The target was a predicted transcriptional regulator from Actinomycetes, possibly a single domain of it.

Target sequence: MAGQRRRASGELELDVLRVLWSNDVALTAKEIQEVFAEPVPAYTTILTTLERLRAKGDVVRAGEGSRGFRFTAAHSESEHTSRVMLSQLATSTDRSAALLKFAGNLDARDVDLLRDALTPRRARRRSD

Starting binder: MSEAARKRKADLRGTLELFFDAQRQLREALRRRGGGKDTEAIEREIRFNEAEIAKYQRQLAEVQ

Computed backbone of the complex, before any changes:
């Protein structure tokens, strides 16, 4: 199961981030663990996951160690998704092909959002 | 020692505190099981945690 544990570890990283994105307050590692349904990850697994995320800059550790560190996500979910997408694109040997296939698979709503985001900034909308 | 080195040492010490606390909790859990079944999972976690502690202690010793 070692190979599957590796991929499950990546899934655990995202699940931990989802817990942090779902909460308005910084959480301890114990509080994060308590959110998981069965099978609950071991406490040490939560700690190593948080440390990996912190080392990558995806989680911020705050507080003093004597009574427990608290953790927040370093980026919003949308910012995190954007960073992951850009990282994947940066490793592509054919960026043009990757971008064209990505664009070709967008639904119309996402096409409209992307087109608006890429259009040079208009004068601020007067109705705002 | 530089400010960067001091900050890295503080980061490593904080990380070590997390794993030291986990080790205390695991040893307490093992003691409560006192030869009962399913101690192998706790013992495996203790060994994993010891390896993490050793890793971060080595990194701490290497700061400079």
């Amino acid at each position: 199961m070692a190979g599957q544990r590796r991929r499950a570890s990546g899934e655990l990283e995202l699940d931990v981030l989802r817990v942090l994105w779902s909460n308005d307050v910084a959480l301890t590692a114990k509080e994060i663990q308590e959110v998981f349904a069965e099978p609950v990850p071991a406490y040490t697994t939560i700690l190593t996951t948080l440390e990996r995320l912190r080392a990558k800059g995806d989680v911020v550790r705050a507080g003093e160690g004597s009574r427990g560190f608290r953790f927040t996500a370093a980026h919003s979910e949308s910012e995190h998704t954007s960073r992951v997408m850009l990282s994947q694109l940066a490793t592509s040997t054919d960026r043009s092909a990757a971008l064209l296939k990505f664009a070709g698979n967008l639904d119309a709503r996402d096409v409209d959002l992307l087109r608006d985001a890429l259009t040079p900034r208009r004068a601020r909308r007067r109705s705002d | 020692m530089s400010e960067a080195a001091r900050k890295r040492k503080a980061d490593l010490r904080g990380t070590l505190e997390l794993f030291f606390d986990a080790q205390r909790q695991l040893r307490e859990a093992l003691r409560r099981r006192g030869g009962g079944k399913d101690t192998e999972a706790i013992e495996r976690e203790i060994r994993f945690n010891e390896a993490e502690i050793a890793k971060y202690q080595r990194q701490l010793a290497e700061v400079q």

All structures and binding outcomes here came from computation, and none was measured.

Adding Phe19Lys to the binder was predicted to make binding much weaker. In the starting design, which was the first baseline, Phe19 in helix 1 lay against the target's Leu47 and Thr48. With lysine there, the model could not place the binder reliably. The likely problem was trading a broad, nonpolar ring for a charge that is costly to bury beside a leucine.

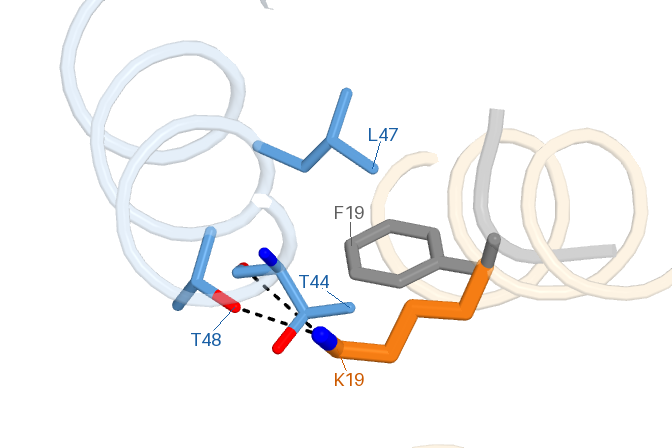
Phe19Lys near the target's Thr44, Leu47 and Thr48, with the old side chain in gray, the new one in orange and target residues in blue. Each close-up shows one of several predicted models, with close polar atoms joined by dashes; only those that persist from model to model count as bonds in the text.

Asn49Trp, in helix 2, underperformed the baseline in predicted binding. The asparagine had rested on the target's Thr44, whereas the tryptophan met Thr48 and the binder shifted. Binder Leu18 left Leu47 and Phe71 for Arg61 and Ser66, binder Asp21 reached Ser66, and binder Thr15 lost its hydrogen bond to Glu51. Making room for the indole probably cost more than the new contacts returned.

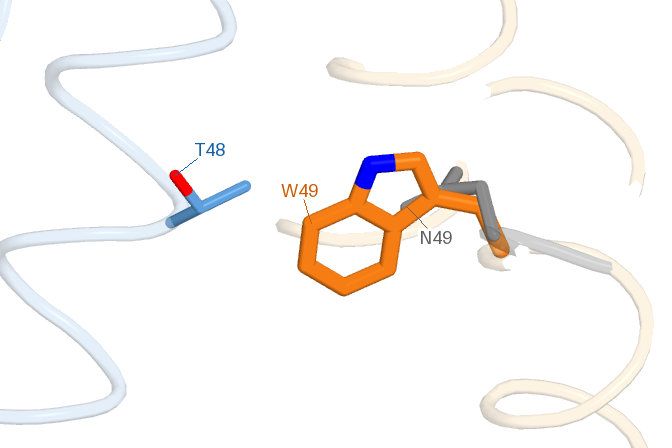
Asn49Trp beside the target's Thr48, with the old binder laid onto the new pose.

The outcome of Gln25Met was a predicted gain in binding. Both side chains touched the target's Tyr43 from helix 1, but methionine's flexible, nonpolar thioether plausibly suited the aromatic ring better than an amide did. Binder Thr15 also gained a hydrogen bond to Arg54, and binder Leu18 and Asp21 settled against Ser66. Leu18 lost Phe71, and binder Phe19 and Glu52 lost Thr48. This mutant became the baseline.

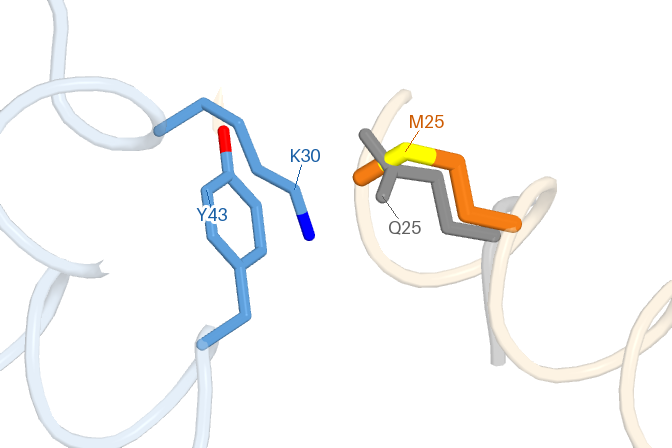
Gln25Met with the target's Lys30 and Tyr43.

Ala22Thr was a probable impairment, and a large one. The helix 1 alanine had sat against the target's Tyr43, and threonine kept that contact while adding Leu47, so the contacts alone did not explain the drop. The site may have had little room beyond a methyl group, and threonine's branched side chain also suits a helix less well.

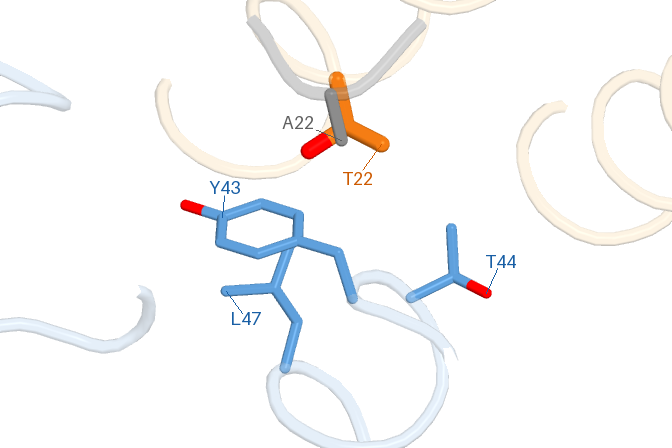
Ala22Thr with the target's Tyr43, Thr44 and Leu47.

Ala22Leu seemed to hurt binding in the model. Leucine touched the target's Thr44 and Leu47 in place of Tyr43, and the pose moved. Binder Asp21 gained a hydrogen bond to Ser66 and binder Met25 reached Thr44. However, the binder lost Asp11's salt bridge to Arg54, Phe19's contact with Leu47 and Glu45's hydrogen bond to the Thr44 backbone. Both replacements suggested a tight spot, though the larger one did less harm, so size was not the whole story.

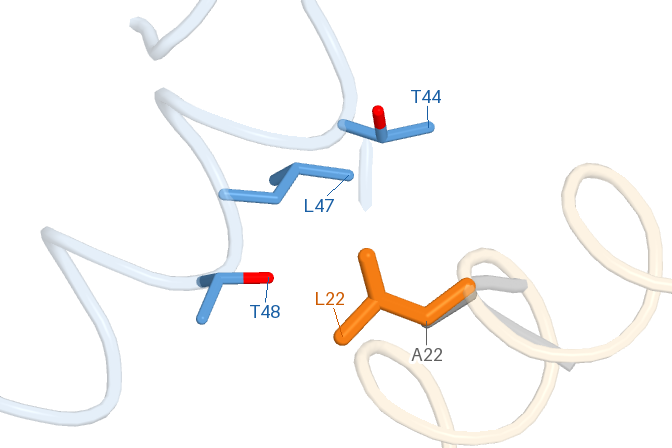
Ala22Leu near the target's Thr44, Leu47 and Thr48, with the old binder laid onto the new pose.

For Phe19Met, computed affinity was lower than the baseline's. Methionine kept the contact with the target's Leu47 and added Thr48. Binder Asp11, Glu52 and Tyr56 picked up contacts with Arg54, Thr48 and Glu51, respectively, while binder Thr15 lost its hydrogen bond to Arg54. Despite the extra contacts, a flexible chain was apparently a poor stand-in for a flat, rigid ring.

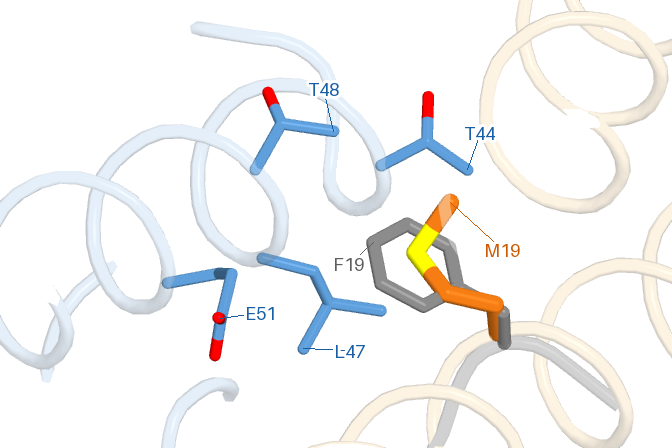
Phe19Met with the target's Thr44, Leu47, Thr48 and Glu51.

Putting Asp21Ser into helix 1 was expected to weaken binding. The aspartate had leaned on the target's Ser66, but serine found no lasting partner. Binder Leu18 lost Ser66 too, and the hydrogen bonds from binder Thr15 to Arg54 and binder Glu45 to the Thr44 backbone disappeared. Only a contact from binder Tyr56 to Glu51 was gained. Serine was probably too short to steady this edge of the interface.

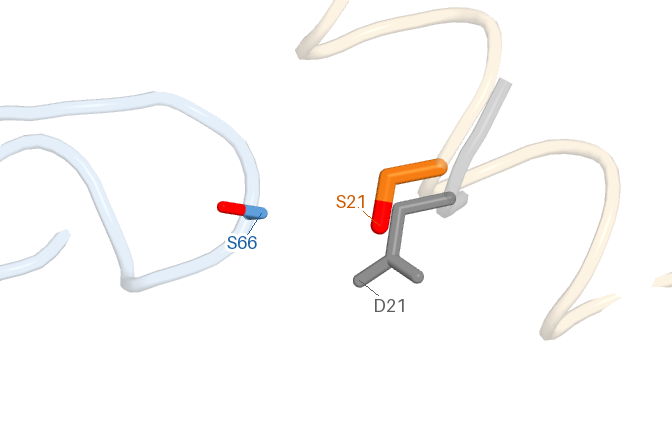
Asp21Ser with the target's Ser66.

Lys7Leu outperformed the baseline in predicted binding. Neither residue made a persistent contact with the target from this spot early in helix 1, so the contacts offered no explanation. Leucine may have stabilized the helix, or removing a positive charge may have helped near an arginine-bearing surface, but both ideas were guesses. The new baseline carried Lys7Leu and Gln25Met.

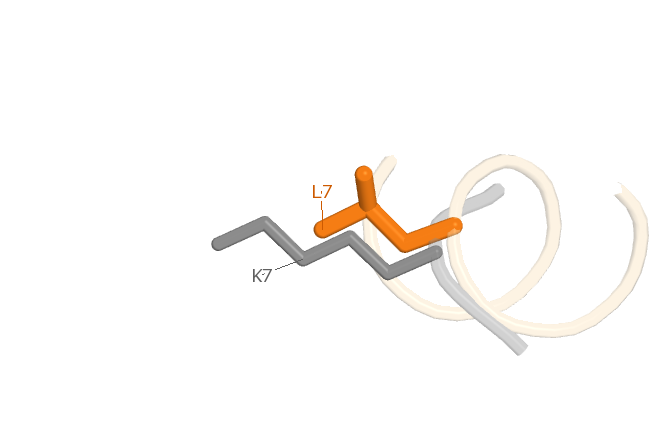
Lys7Leu, with no target residue close enough to be drawn.

The outcome of Phe19Met on this new baseline was a large predicted loss of binding. This time methionine gave up the target's Leu47 and only grazed Thr48. Binder Glu17 and Glu45 also lost their hydrogen bonds to the backbones of Ser66 and Thr44. The substitution had now fared poorly in two backgrounds, which suggested that the ring helped seat the binder as a whole.

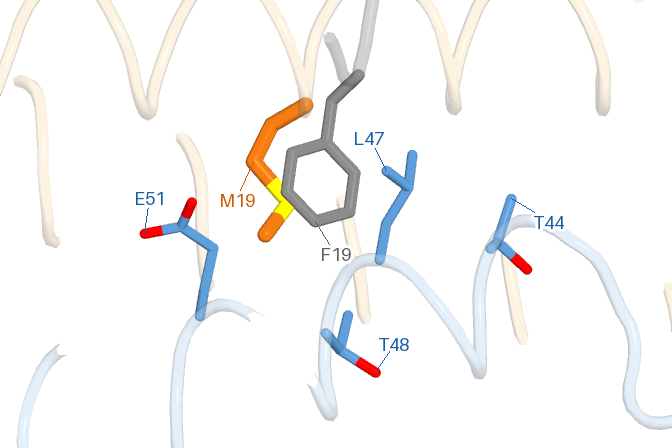
Phe19Met in the Leu7 background, with the target's Thr44, Leu47, Thr48 and Glu51.

With Asp11Lys, the prediction was a severe impairment. From helix 1, the aspartate had formed salt bridges with the target's Arg54 and Arg61, plus a backbone hydrogen bond with Arg61. The mutant yielded no trustworthy pose. Reversing the charge presumably turned attraction to two arginines into repulsion.

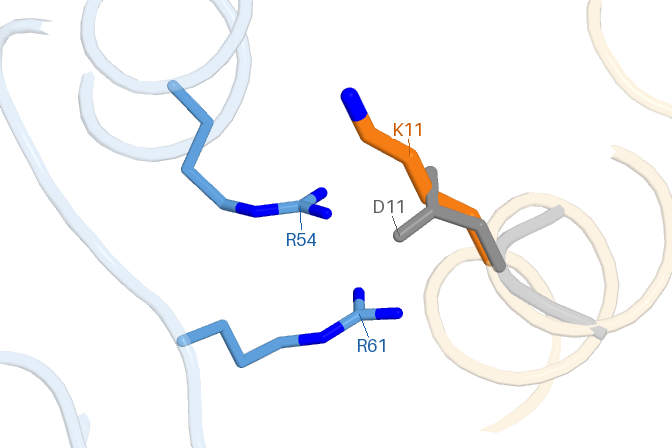
Asp11Lys with the target's Arg54 and Arg61, the mutant laid onto the earlier design's pose.

Leu18Met seemed to hurt modelled binding badly. The helix 1 leucine had nestled against the target's Leu47 and Phe69, and methionine kept both while reaching Arg61 and Phe71. Binder Glu17 gained Gly65 and binder Phe19 gained Thr48, while binder Asp21 lost its packing against Ser66. These contacts did not account for so large a drop. Leucine's compact, branched shape may simply have fitted this hydrophobic patch better.

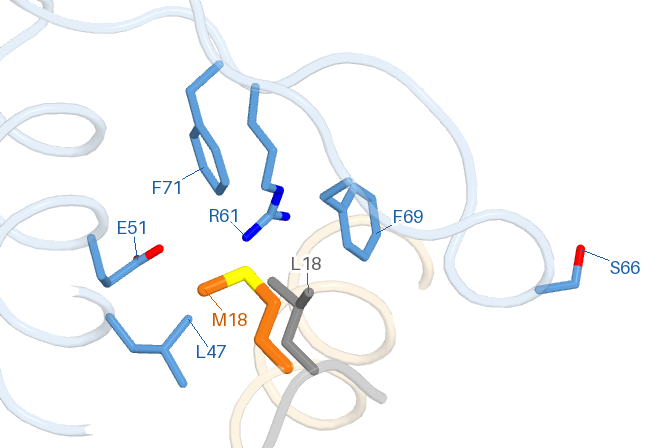
Leu18Met with the target's Leu47, Glu51, Arg61, Ser66, Phe69 and Phe71.

For Met25Trp, predicted affinity was far below the baseline's. Tryptophan stayed on the target's Tyr43 and extended to Lys30, and binder Glu17, Leu18 and Phe19 gained Phe69, Phe71 and Thr48, respectively. In exchange, the backbone hydrogen bonds linking binder Asp11 to Arg61 and binder Glu17 to Ser66 were lost, along with binder Asp21's packing on Ser66. The bulky ring may have nudged helix 1 off its polar anchors, where slender methionine had fitted comfortably.

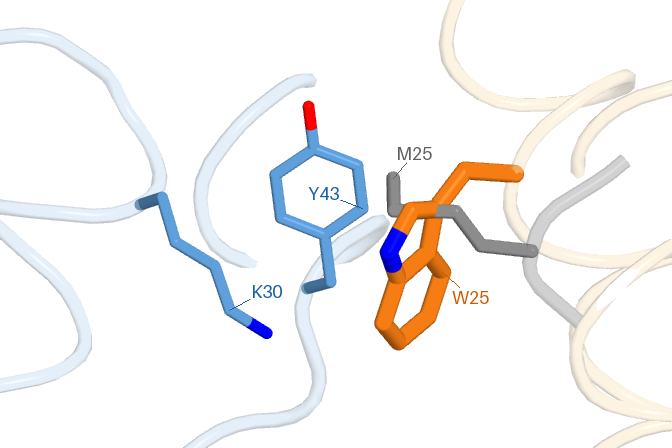
Met25Trp with the target's Lys30 and Tyr43.

Introducing Phe19Leu was predicted to make binding much weaker. Phenylalanine had covered the target's Leu47, and with leucine the model found no dependable arrangement of the complex. Taken with lysine and methionine, this implied that being hydrophobic was not enough, and that the ring's size and shape mattered.

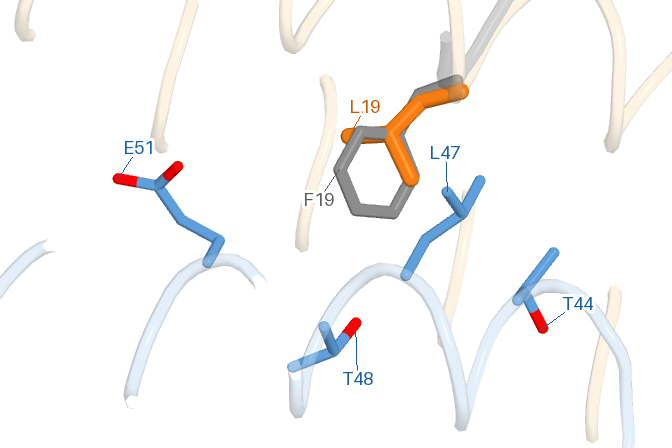
Phe19Leu with the target's Thr44, Leu47, Thr48 and Glu51.

Glu45Gln fell far short of the baseline in computed binding. This helix 2 glutamate had hydrogen bonded to the backbone of the target's Tyr43 and Thr44 and to the Thr44 side chain, which it also lay against. Glutamine merely brushed Thr44 and Thr45. Binder Phe48 lost Thr44 as binder Leu26 gained it. Backbone NH groups at the start of a helix favor a carboxylate, so the neutral amide probably made a poorer cap for this target helix.

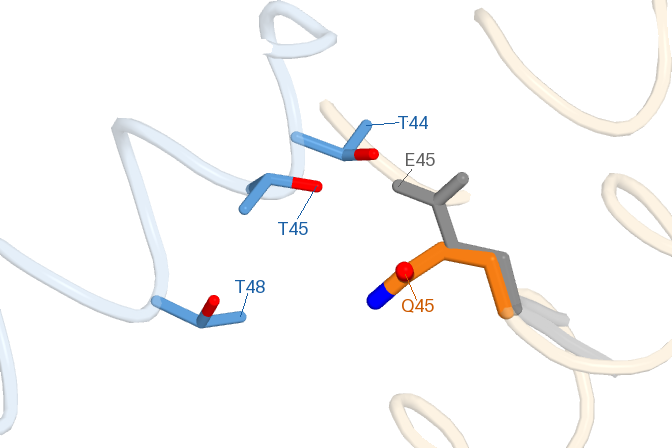
Glu45Gln near the target's Thr44, Thr45 and Thr48, with the old binder laid onto the new pose.

The outcome of Leu26Gln was no real change in predicted binding. Both residues only skimmed the target's Thr44 from helix 1, consistent with a peripheral site that accepted a polar group. Binder Glu45 lost its contacts with Thr44 without an evident penalty, a reason not to lean too hard on any single modelled bond. The baseline kept Leu26.

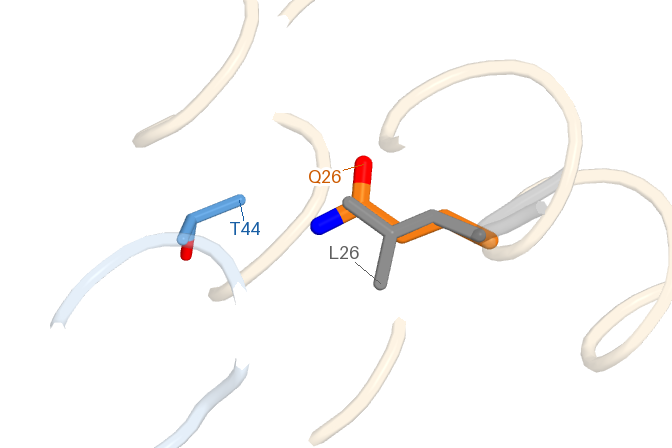
Leu26Gln with the target's Thr44.

Asp21Ala was a probable impairment of major size. In this baseline, the aspartate both touched the target's Ser66 and hydrogen bonded to it. With alanine, the binder's placement became uncertain. As with serine, the shorter, uncharged side chain apparently could not do the carboxylate's job.

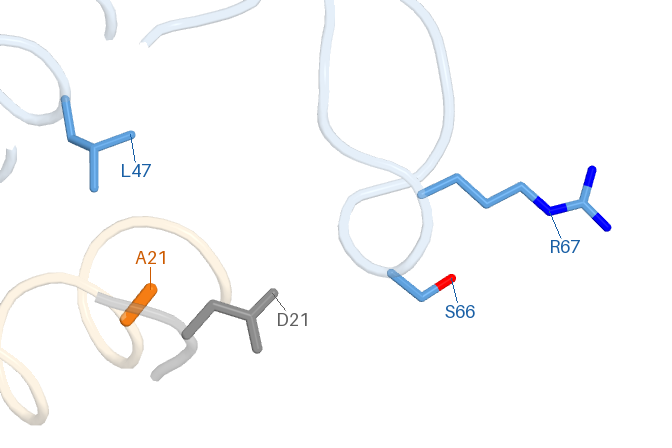
Asp21Ala with the target's Leu47, Ser66 and Arg67.

The best design overall carried just Lys7Leu and Gln25Met. It was predicted to bind far better than the starting binder, and its interface was modelled with confidence.

Final binder: MSEAARLRKADLRGTLELFFDAQRMLREALRRRGGGKDTEAIEREIRFNEAEIAKYQRQLAEVQ

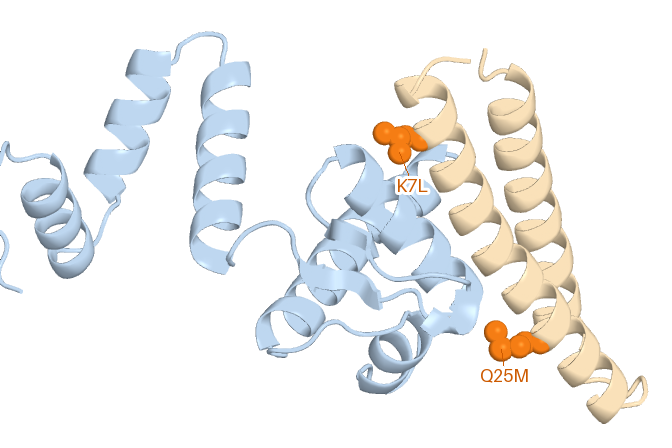
The whole final complex, with the target in pale blue, the binder in pale orange and the side chains that differ from the start as orange spheres.

For this target, the predictions favored a closely fitted nonpolar core on binder helix 1. That meant leucine at 18 against the target's Leu47 and Phe69, phenylalanine at 19 on Leu47, and a small alanine at 22 and a flexible methionine at 25 on Tyr43. Leucine at 7 helped without a steady target contact, while position 26 accepted either leucine or glutamine.

Around that core, the predictions favored three binder carboxylates: Asp11 facing the target's Arg54 and Arg61, Asp21 at Ser66, and Glu45 at the backbone of Tyr43 and Thr44. Binder Thr15 hydrogen bonded to Glu51 and Arg61, binder Glu17 to the Ser66 backbone, and binder Phe48 and Asn49 rested on Thr44, though of these four only Asn49 was varied. The changes to avoid were neutralizing or reversing those three acids, replacing the ring at 19, using methionine at 18, enlarging 22, and placing tryptophan at 25 or 49. Extra contacts often came with weaker predicted binding, so fit appeared to matter more than how many residues a side chain touched.